Fitting a nanobody to a helical site on a plasmid stabilization protein

How does a binder grip a surface where charged and polar side chains crowd around a few greasy ones? That is the problem posed by this helical site on a plasmid stabilization system protein from Methanospirillum. Its lysines and arginine offer charged tips and hydrocarbon stems, so a partner can pair with them, pack against them, or both. All structures and binding effects here are predictions from computed models, and none is measured.

Target: MYTLHYSNHAKRALKNLDHQVGKRIYQILESIKENPRAHIEEMKRPKGAEILYKYRIGEYRVIMSLYDNELVVLVIDIGPRRIIYKKYGGKG

Starting nanobody: QVQLQESGGGLVQAGGSLRLSCAASGSTVSKNIMTWYRQAPGKQREWVATMFSASFIRYASSVEGRFTLSRDNAKNTVYLQMNSLKPEDTAVYYCNLSKGFTDYWGQGTQVTVSS

Computed backbone of the complex, before any changes:
């Protein structure tokens, strides 16, 4: 079973959401940690950039790193689709 | 069977302090989302504070800086330390444990803050 860790940036993102929305996102992320690779998609990134994964929750996107040997999911950022793709998406 | 028992409520003068406790059985507080809500007469239930993990705690803006959420894993209990209490804090306080998408509720404990 994977353990979820949240970056300080991801925690701030959750704190800025309406409480019920943030709690729902947190609950959904906790549910997928049992088998994260069955739920998440690798994100298209610029050439040479680190591998990141995305997960869709309504209009929000959750950006994550996976560490399979350590069984860790690191939640890096959470935000609206447009903002997230501007930050992390790109062409290689 | 998950059960939650709140305690520590009572009557206190404005500016005073109380510590609420929520003891859980049938589920582990450290593995689940723990939330305090409150409800004043004639009002909707209001979110107060949530512990997502030991290092990730959110507070409603109306209580931030005055209330502190903590836990004792050995006693399987969460605490809400309430300082600088105001008459507006008067309510029944409810503990909530979220296991996955299922919520469990305690019976509530009355907090009354006199002016």

Residues are numbered sequentially along each chain, without an antibody numbering scheme. At the start, the binder's CDR2 sets F52 against target K23 and Y26, and F56 against target K11, L14 and Y26. Binder W47 and T50 touch the target's H19. In CDR3, F101 lies across target R24, Q27, I28 and S31, while S98 hydrogen-bonds to target K23 and D103 forms a salt bridge with it. Each candidate changes the running best, initially this design, and is compared with it.

Q: How do N96Y and G100Y together change affinity for the target?

A: They are predicted to lower it. In CDR3, N96 grazes target K23 and the G100 backbone hydrogen-bonds to target Q27. Neither tyrosine finds a steady partner, and the binder docks differently, perhaps because of the added bulk.

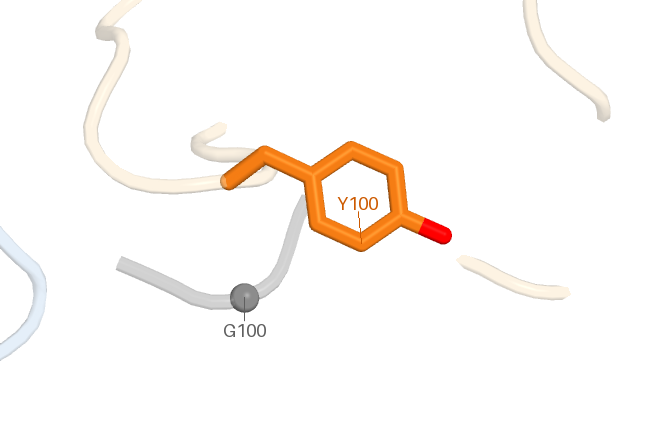
G100Y with the old binder laid onto the new pose and no target residue near enough to draw; close-ups show old side chains gray, new ones orange and target residues blue. Throughout, dashed lines are the polar contacts of just the one model drawn; the description keeps to bonds found in a majority of the models.

Q: Is there any binding benefit from F56I?

A: None, it is a large predicted liability. The ring that rests on target K11, L14 and Y26 gives way to a branched chain, and no reliable binding arrangement emerges. Greasiness alone seems insufficient here.

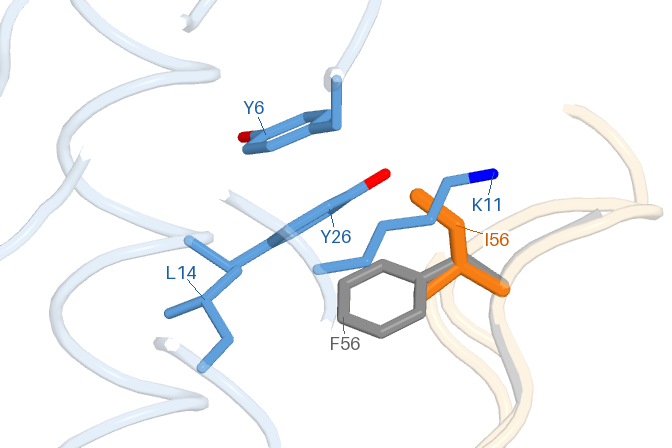
F56I laid onto the earlier pose, with target Y6, K11, L14 and Y26.

Q: Does the candidate with F52H and F101Y bind more tightly than the running best?

A: No, far less tightly, by prediction. The phenylalanines against target Y26 and I28 both become more polar rings, and the model finds no convincing complex. Either change could be responsible.

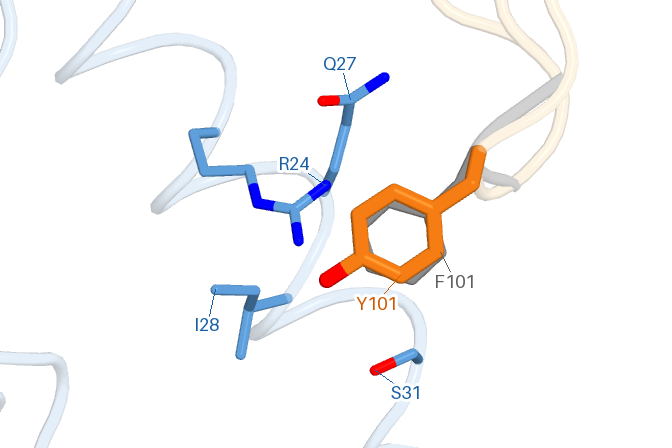
F101Y laid onto the earlier pose, with target R24, Q27, I28 and S31.

Q: Does R58W compromise binding relative to the running best?

A: No, it is a predicted improvement. In CDR2, R58 hydrogen-bonds to the target backbone at L14, K15 and L17 and leans on K15 and H19. Tryptophan trades those bonds for packing on target L14, K15, H19 and G22. Binder T50 gains a hydrogen bond to H19 and F56 reaches target Y6, though F52 loses its backbone bond to Y26. Removing a positive charge beside target lysines may help. R58W joins the running best.

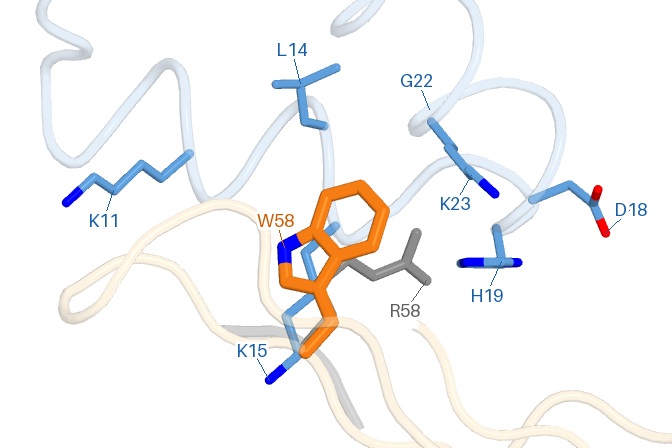
R58W with target residues including L14, K15, H19 and G22.

Q: Can you tell whether A54S damages the interface?

A: Predicted binding holds about level. Neither alanine nor serine at this CDR2 position keeps contact with the target, so the hydroxyl seems to add nothing. A54 stays.

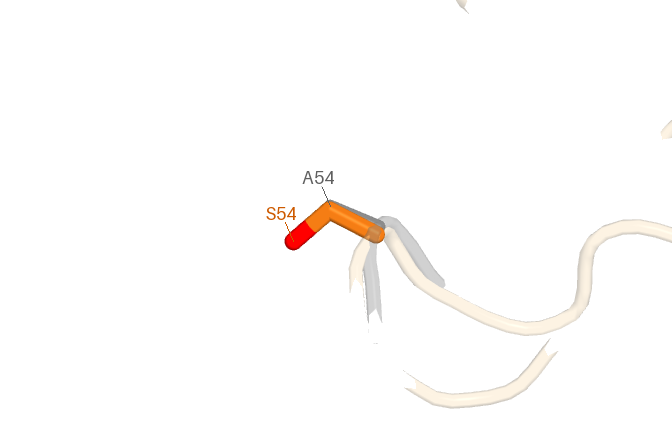
A54S, with no target residue near enough to draw.

Q: How does W58K change affinity?

A: It is predicted to lower it sharply. The broad ring on target L14, K15, H19 and G22 is gone, and the binder has no dependable placement. Lysine restores a positive charge near target K15, probably without arginine's ability to make several backbone bonds.

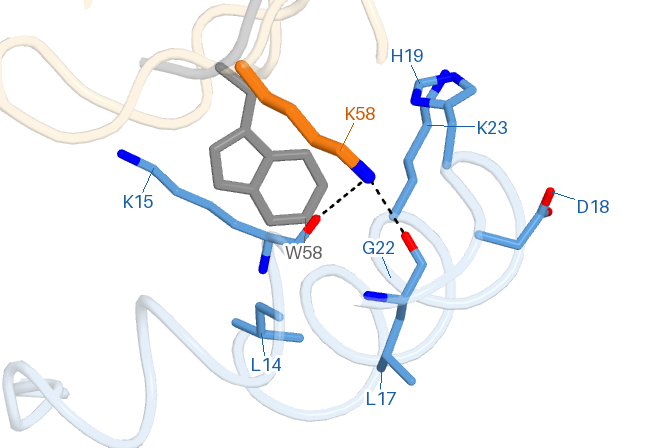
W58K with target residues including L14, K15, H19 and G22.

Q: Do S55T and S98G bring any binding benefit?

A: None, the pair is a predicted liability. Binder position 55 only brushes target K11 either way, while glycine removes the S98 hydrogen bond to target K23. That loss is the likelier cause, though it is not isolated, and a new bond from binder Y37 to target Q20 does not compensate.

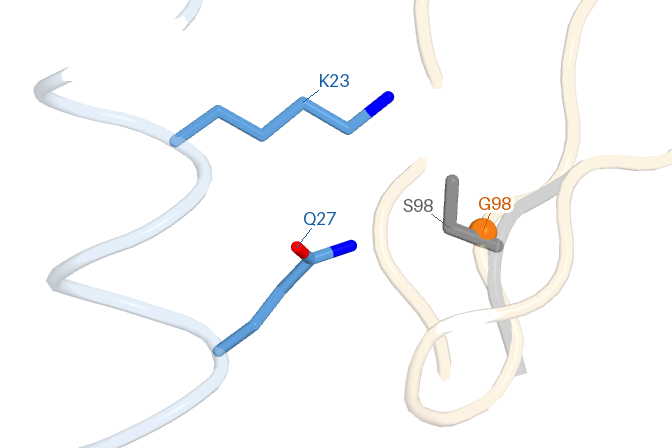
S98G with target K23 and Q27.

Q: Does the candidate with F56V and S98I bind more tightly?

A: No, its computed binding is much weaker. Valine replaces the ring against target Y6, K11, L14 and Y26, and isoleucine removes the hydroxyl serving target K23. No credible complex results, and the blame cannot be divided.

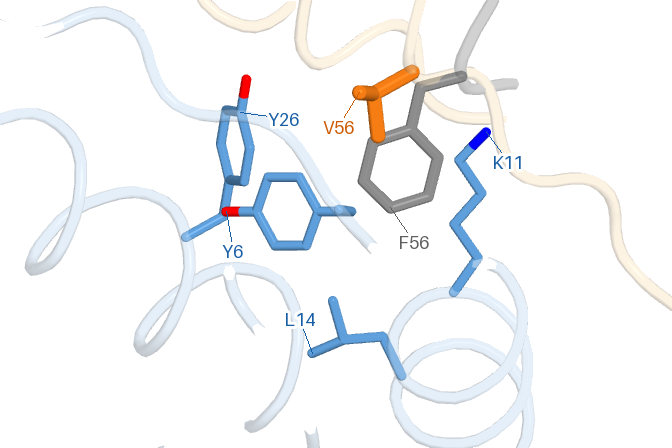
F56V with target Y6, K11, L14 and Y26.

Q: Does W58F compromise binding?

A: No, it roughly matches the running best in the prediction. The smaller ring keeps target L14 and K15 and trades H19 and G22 for K11, while binder I33 picks up target K23. Either aromatic seems to serve, and W58 stays.

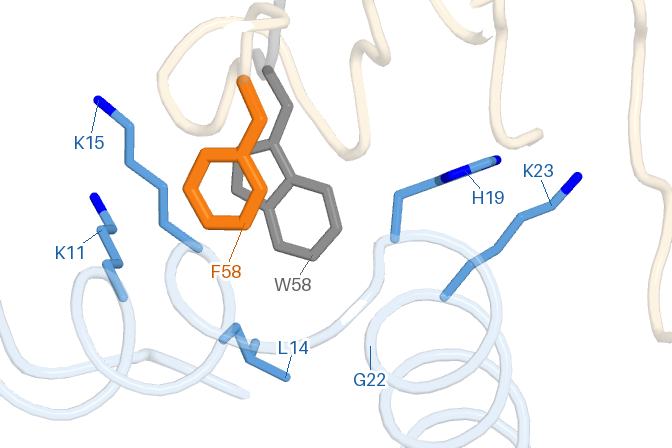
W58F with target residues including K11, L14, K15 and H19.

Q: Do F56H and F101I damage the interface?

A: Yes, predicted binding suffers badly. A polar ring now faces target L14 and Y26, and a branched chain replaces the ring spanning target R24, Q27, I28 and S31. The model cannot place the binder with confidence, and either change might account for that.

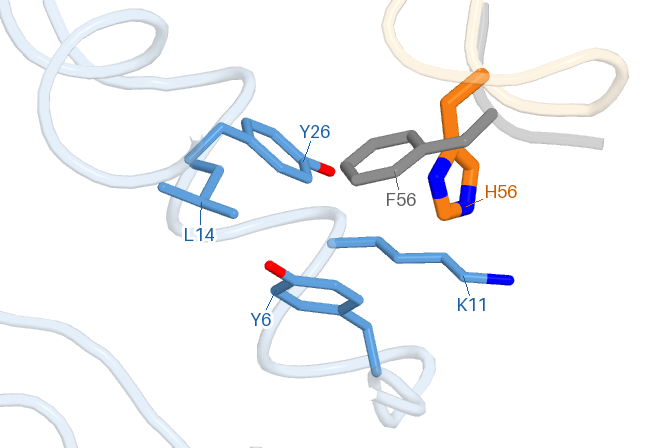
F56H with target Y6, K11, L14 and Y26.

Q: What do F52V and F101Y do to affinity?

A: They are expected to lower it greatly. V52 keeps target Y26 but loses K23, and Y101 keeps target Q27 and I28 but loses R24 and S31. Binder W47 and T50 lose their hydrogen bonds to target H19, and W58 leaves L14. Despite new packing by binder I33 and F56, the fit appears to loosen across the site.

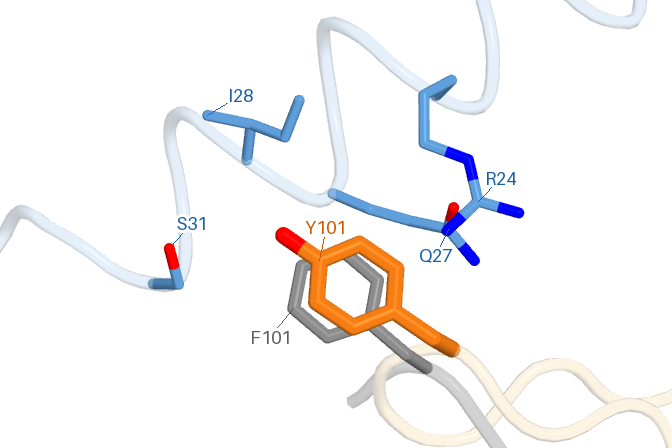
F101Y with target R24, Q27, I28 and S31.

Q: Is there any binding benefit from T50A?

A: None, it is a modelled liability. Threonine hydrogen-bonds to target H19, whereas alanine hardly reaches it. Binder W47 also loses its bond to H19, and W58 leaves target G22. Binder I33 and F52 gain contacts, but the polar network around the histidine seems to matter more.

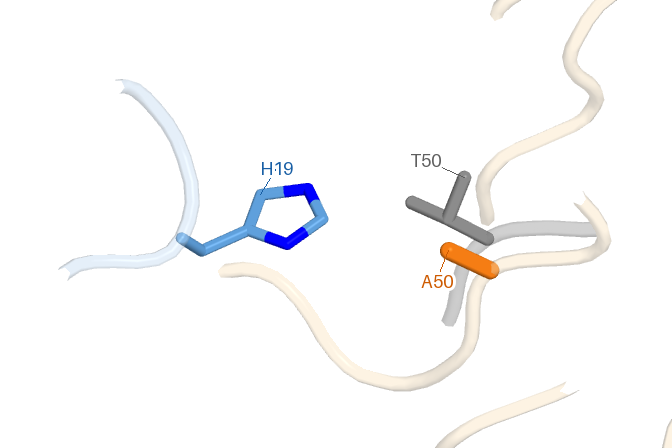
T50A with target H19.

Q: Does the T35H candidate bind more tightly?

A: No, the prediction is far weaker binding. T35 in CDR1 only skims target H19 and K23, yet histidine leaves no trustworthy docking. A light contact may mark a space too tight for a ring.

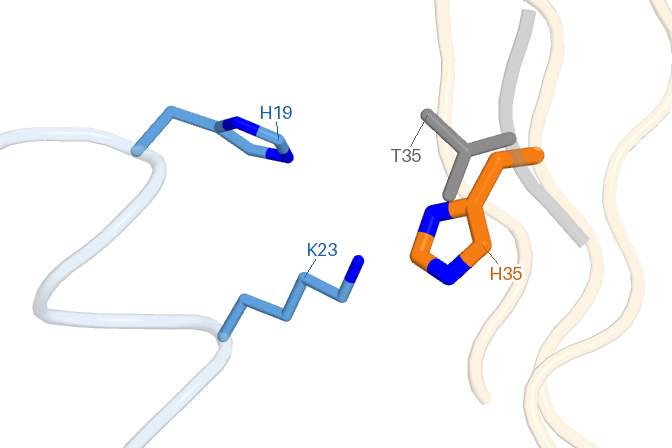
T35H with target H19 and K23.

Q: Does I33L compromise binding?

A: Yes, it is predicted to weaken it. Both side chains pack on target Y26 and Q27 from CDR1, so the contacts do not explain the difference.

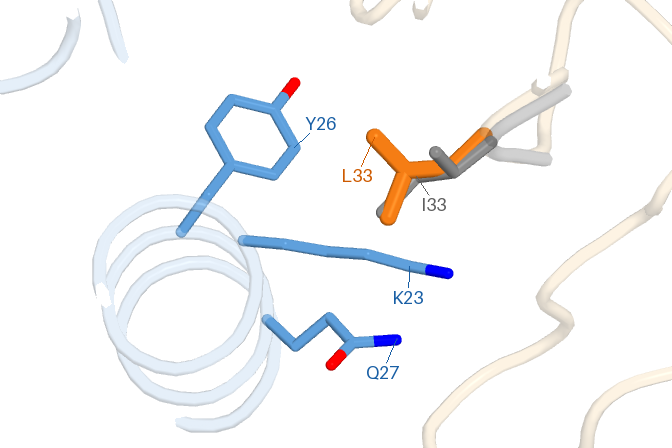
I33L with target K23, Y26 and Q27.

Q: Can you tell whether I57L and W58N damage the interface?

A: They are predicted to benefit binding. I57 has no steady contact, but L57 hydrogen-bonds through its backbone to target K15. N58 packs on K15 alone, giving up the rest of tryptophan's footprint. Binder F52 regains its backbone bond to target Y26, I33 packs on K23 and T50 on H19, while F56 leaves target Y6 and binder E64 loses a salt bridge to K15. CDR2 may settle better against the target, though neither change can take sole credit. Both join the running best.

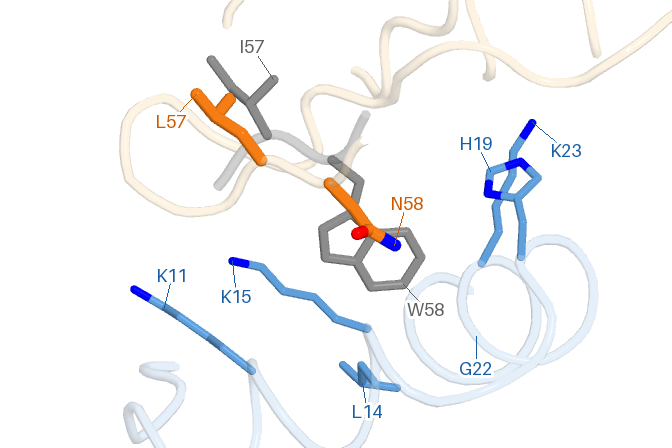
W58N and I57L with target residues including K11, L14, K15 and H19.

Q: How do F52W and S55N change affinity?

A: They lower it steeply in the model. W52 keeps target K23 and Y26 and adds H19 and G22. However, N55 loses the backbone hydrogen bond S55 now makes to target K11, and L57 loses its bond to K15. The wider contact may come at the cost of the loop's fit.

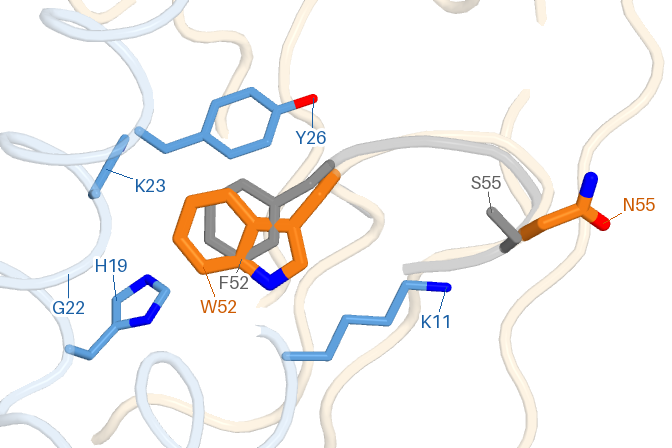
F52W and S55N with target K11, H19, G22, K23 and Y26.

Q: Is there any binding benefit from F52L and N58E?

A: None, they are a severe predicted liability. Leucine removes the ring against target K23 and Y26, glutamate puts a charge where asparagine meets target K15, and no believable complex forms. This pair alone cannot show which matters.

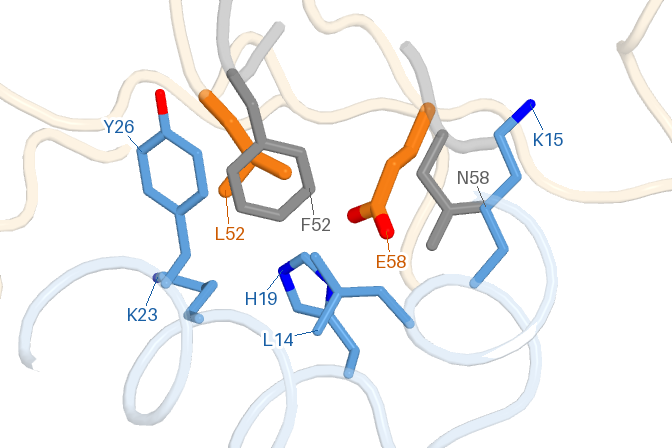
F52L and N58E with target L14, K15, H19, K23 and Y26.

Q: Does the candidate with F52M and G100F bind more tightly?

A: No, far less tightly, according to the model. M52 still packs on target K23 and Y26 but loses the backbone bond to Y26. F100 keeps the backbone bond to target Q27 and touches S31, which binder F101 loses, suggesting that the rings compete. Binder W47 also loses its bond to target H19, and T50 its packing there.

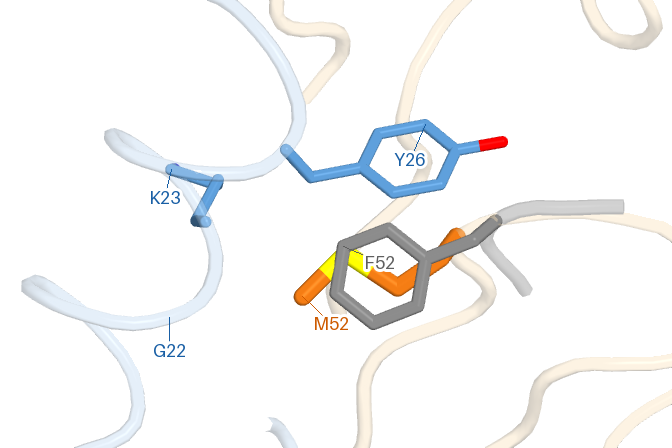
F52M with target G22, K23 and Y26.

Q: Does N58E alone compromise binding?

A: Yes, predicted binding falls a long way. Glutamate packs on target K15 as asparagine does, but no salt bridge appears, the binder shifts, and F56 loses K15. A nearby lysine is no guarantee for an acid, perhaps because this position also faces target backbone oxygens.

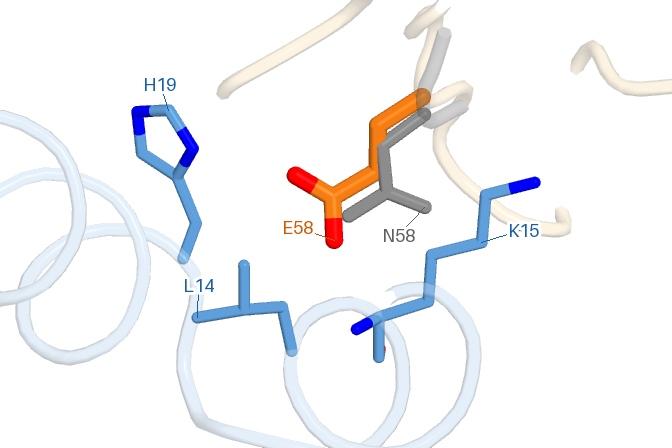
N58E with target L14, K15 and H19.

The overall best carries I57L and asparagine at position 58, reached by way of tryptophan. It is predicted to bind far better than the start, with a confidently modelled interface.

Final nanobody: QVQLQESGGGLVQAGGSLRLSCAASGSTVSKNIMTWYRQAPGKQREWVATMFSASFLNYASSVEGRFTLSRDNAKNTVYLQMNSLKPEDTAVYYCNLSKGFTDYWGQGTQVTVSS

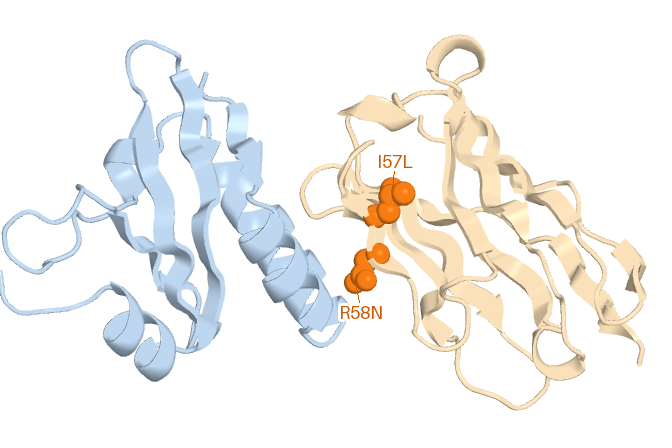
The whole final complex, with the target pale blue, the binder pale orange and side chains that differ from the start as orange spheres.

So what does this target want? The predictions favor phenylalanine at binder position 56, against target K11, L14, K15 and Y26. They also favor keeping F52 on target K23 and Y26 and F101 across target R24, Q27, I28 and S31, although those two are only ever changed alongside others. Isoleucine is preferred over leucine at binder position 33.

Around these, the models favor polar partners: binder T50 and W47 for target H19, S98 and D103 for target K23, and backbone bonds from binder S55, L57 and G100 to target K11, K15 and Q27. Binder position 58 does best uncharged, as an aromatic or, better still, as asparagine alongside L57. The predictions argue against lysine or glutamate there, against histidine at position 35 and, less certainly, against bulky rings at position 100.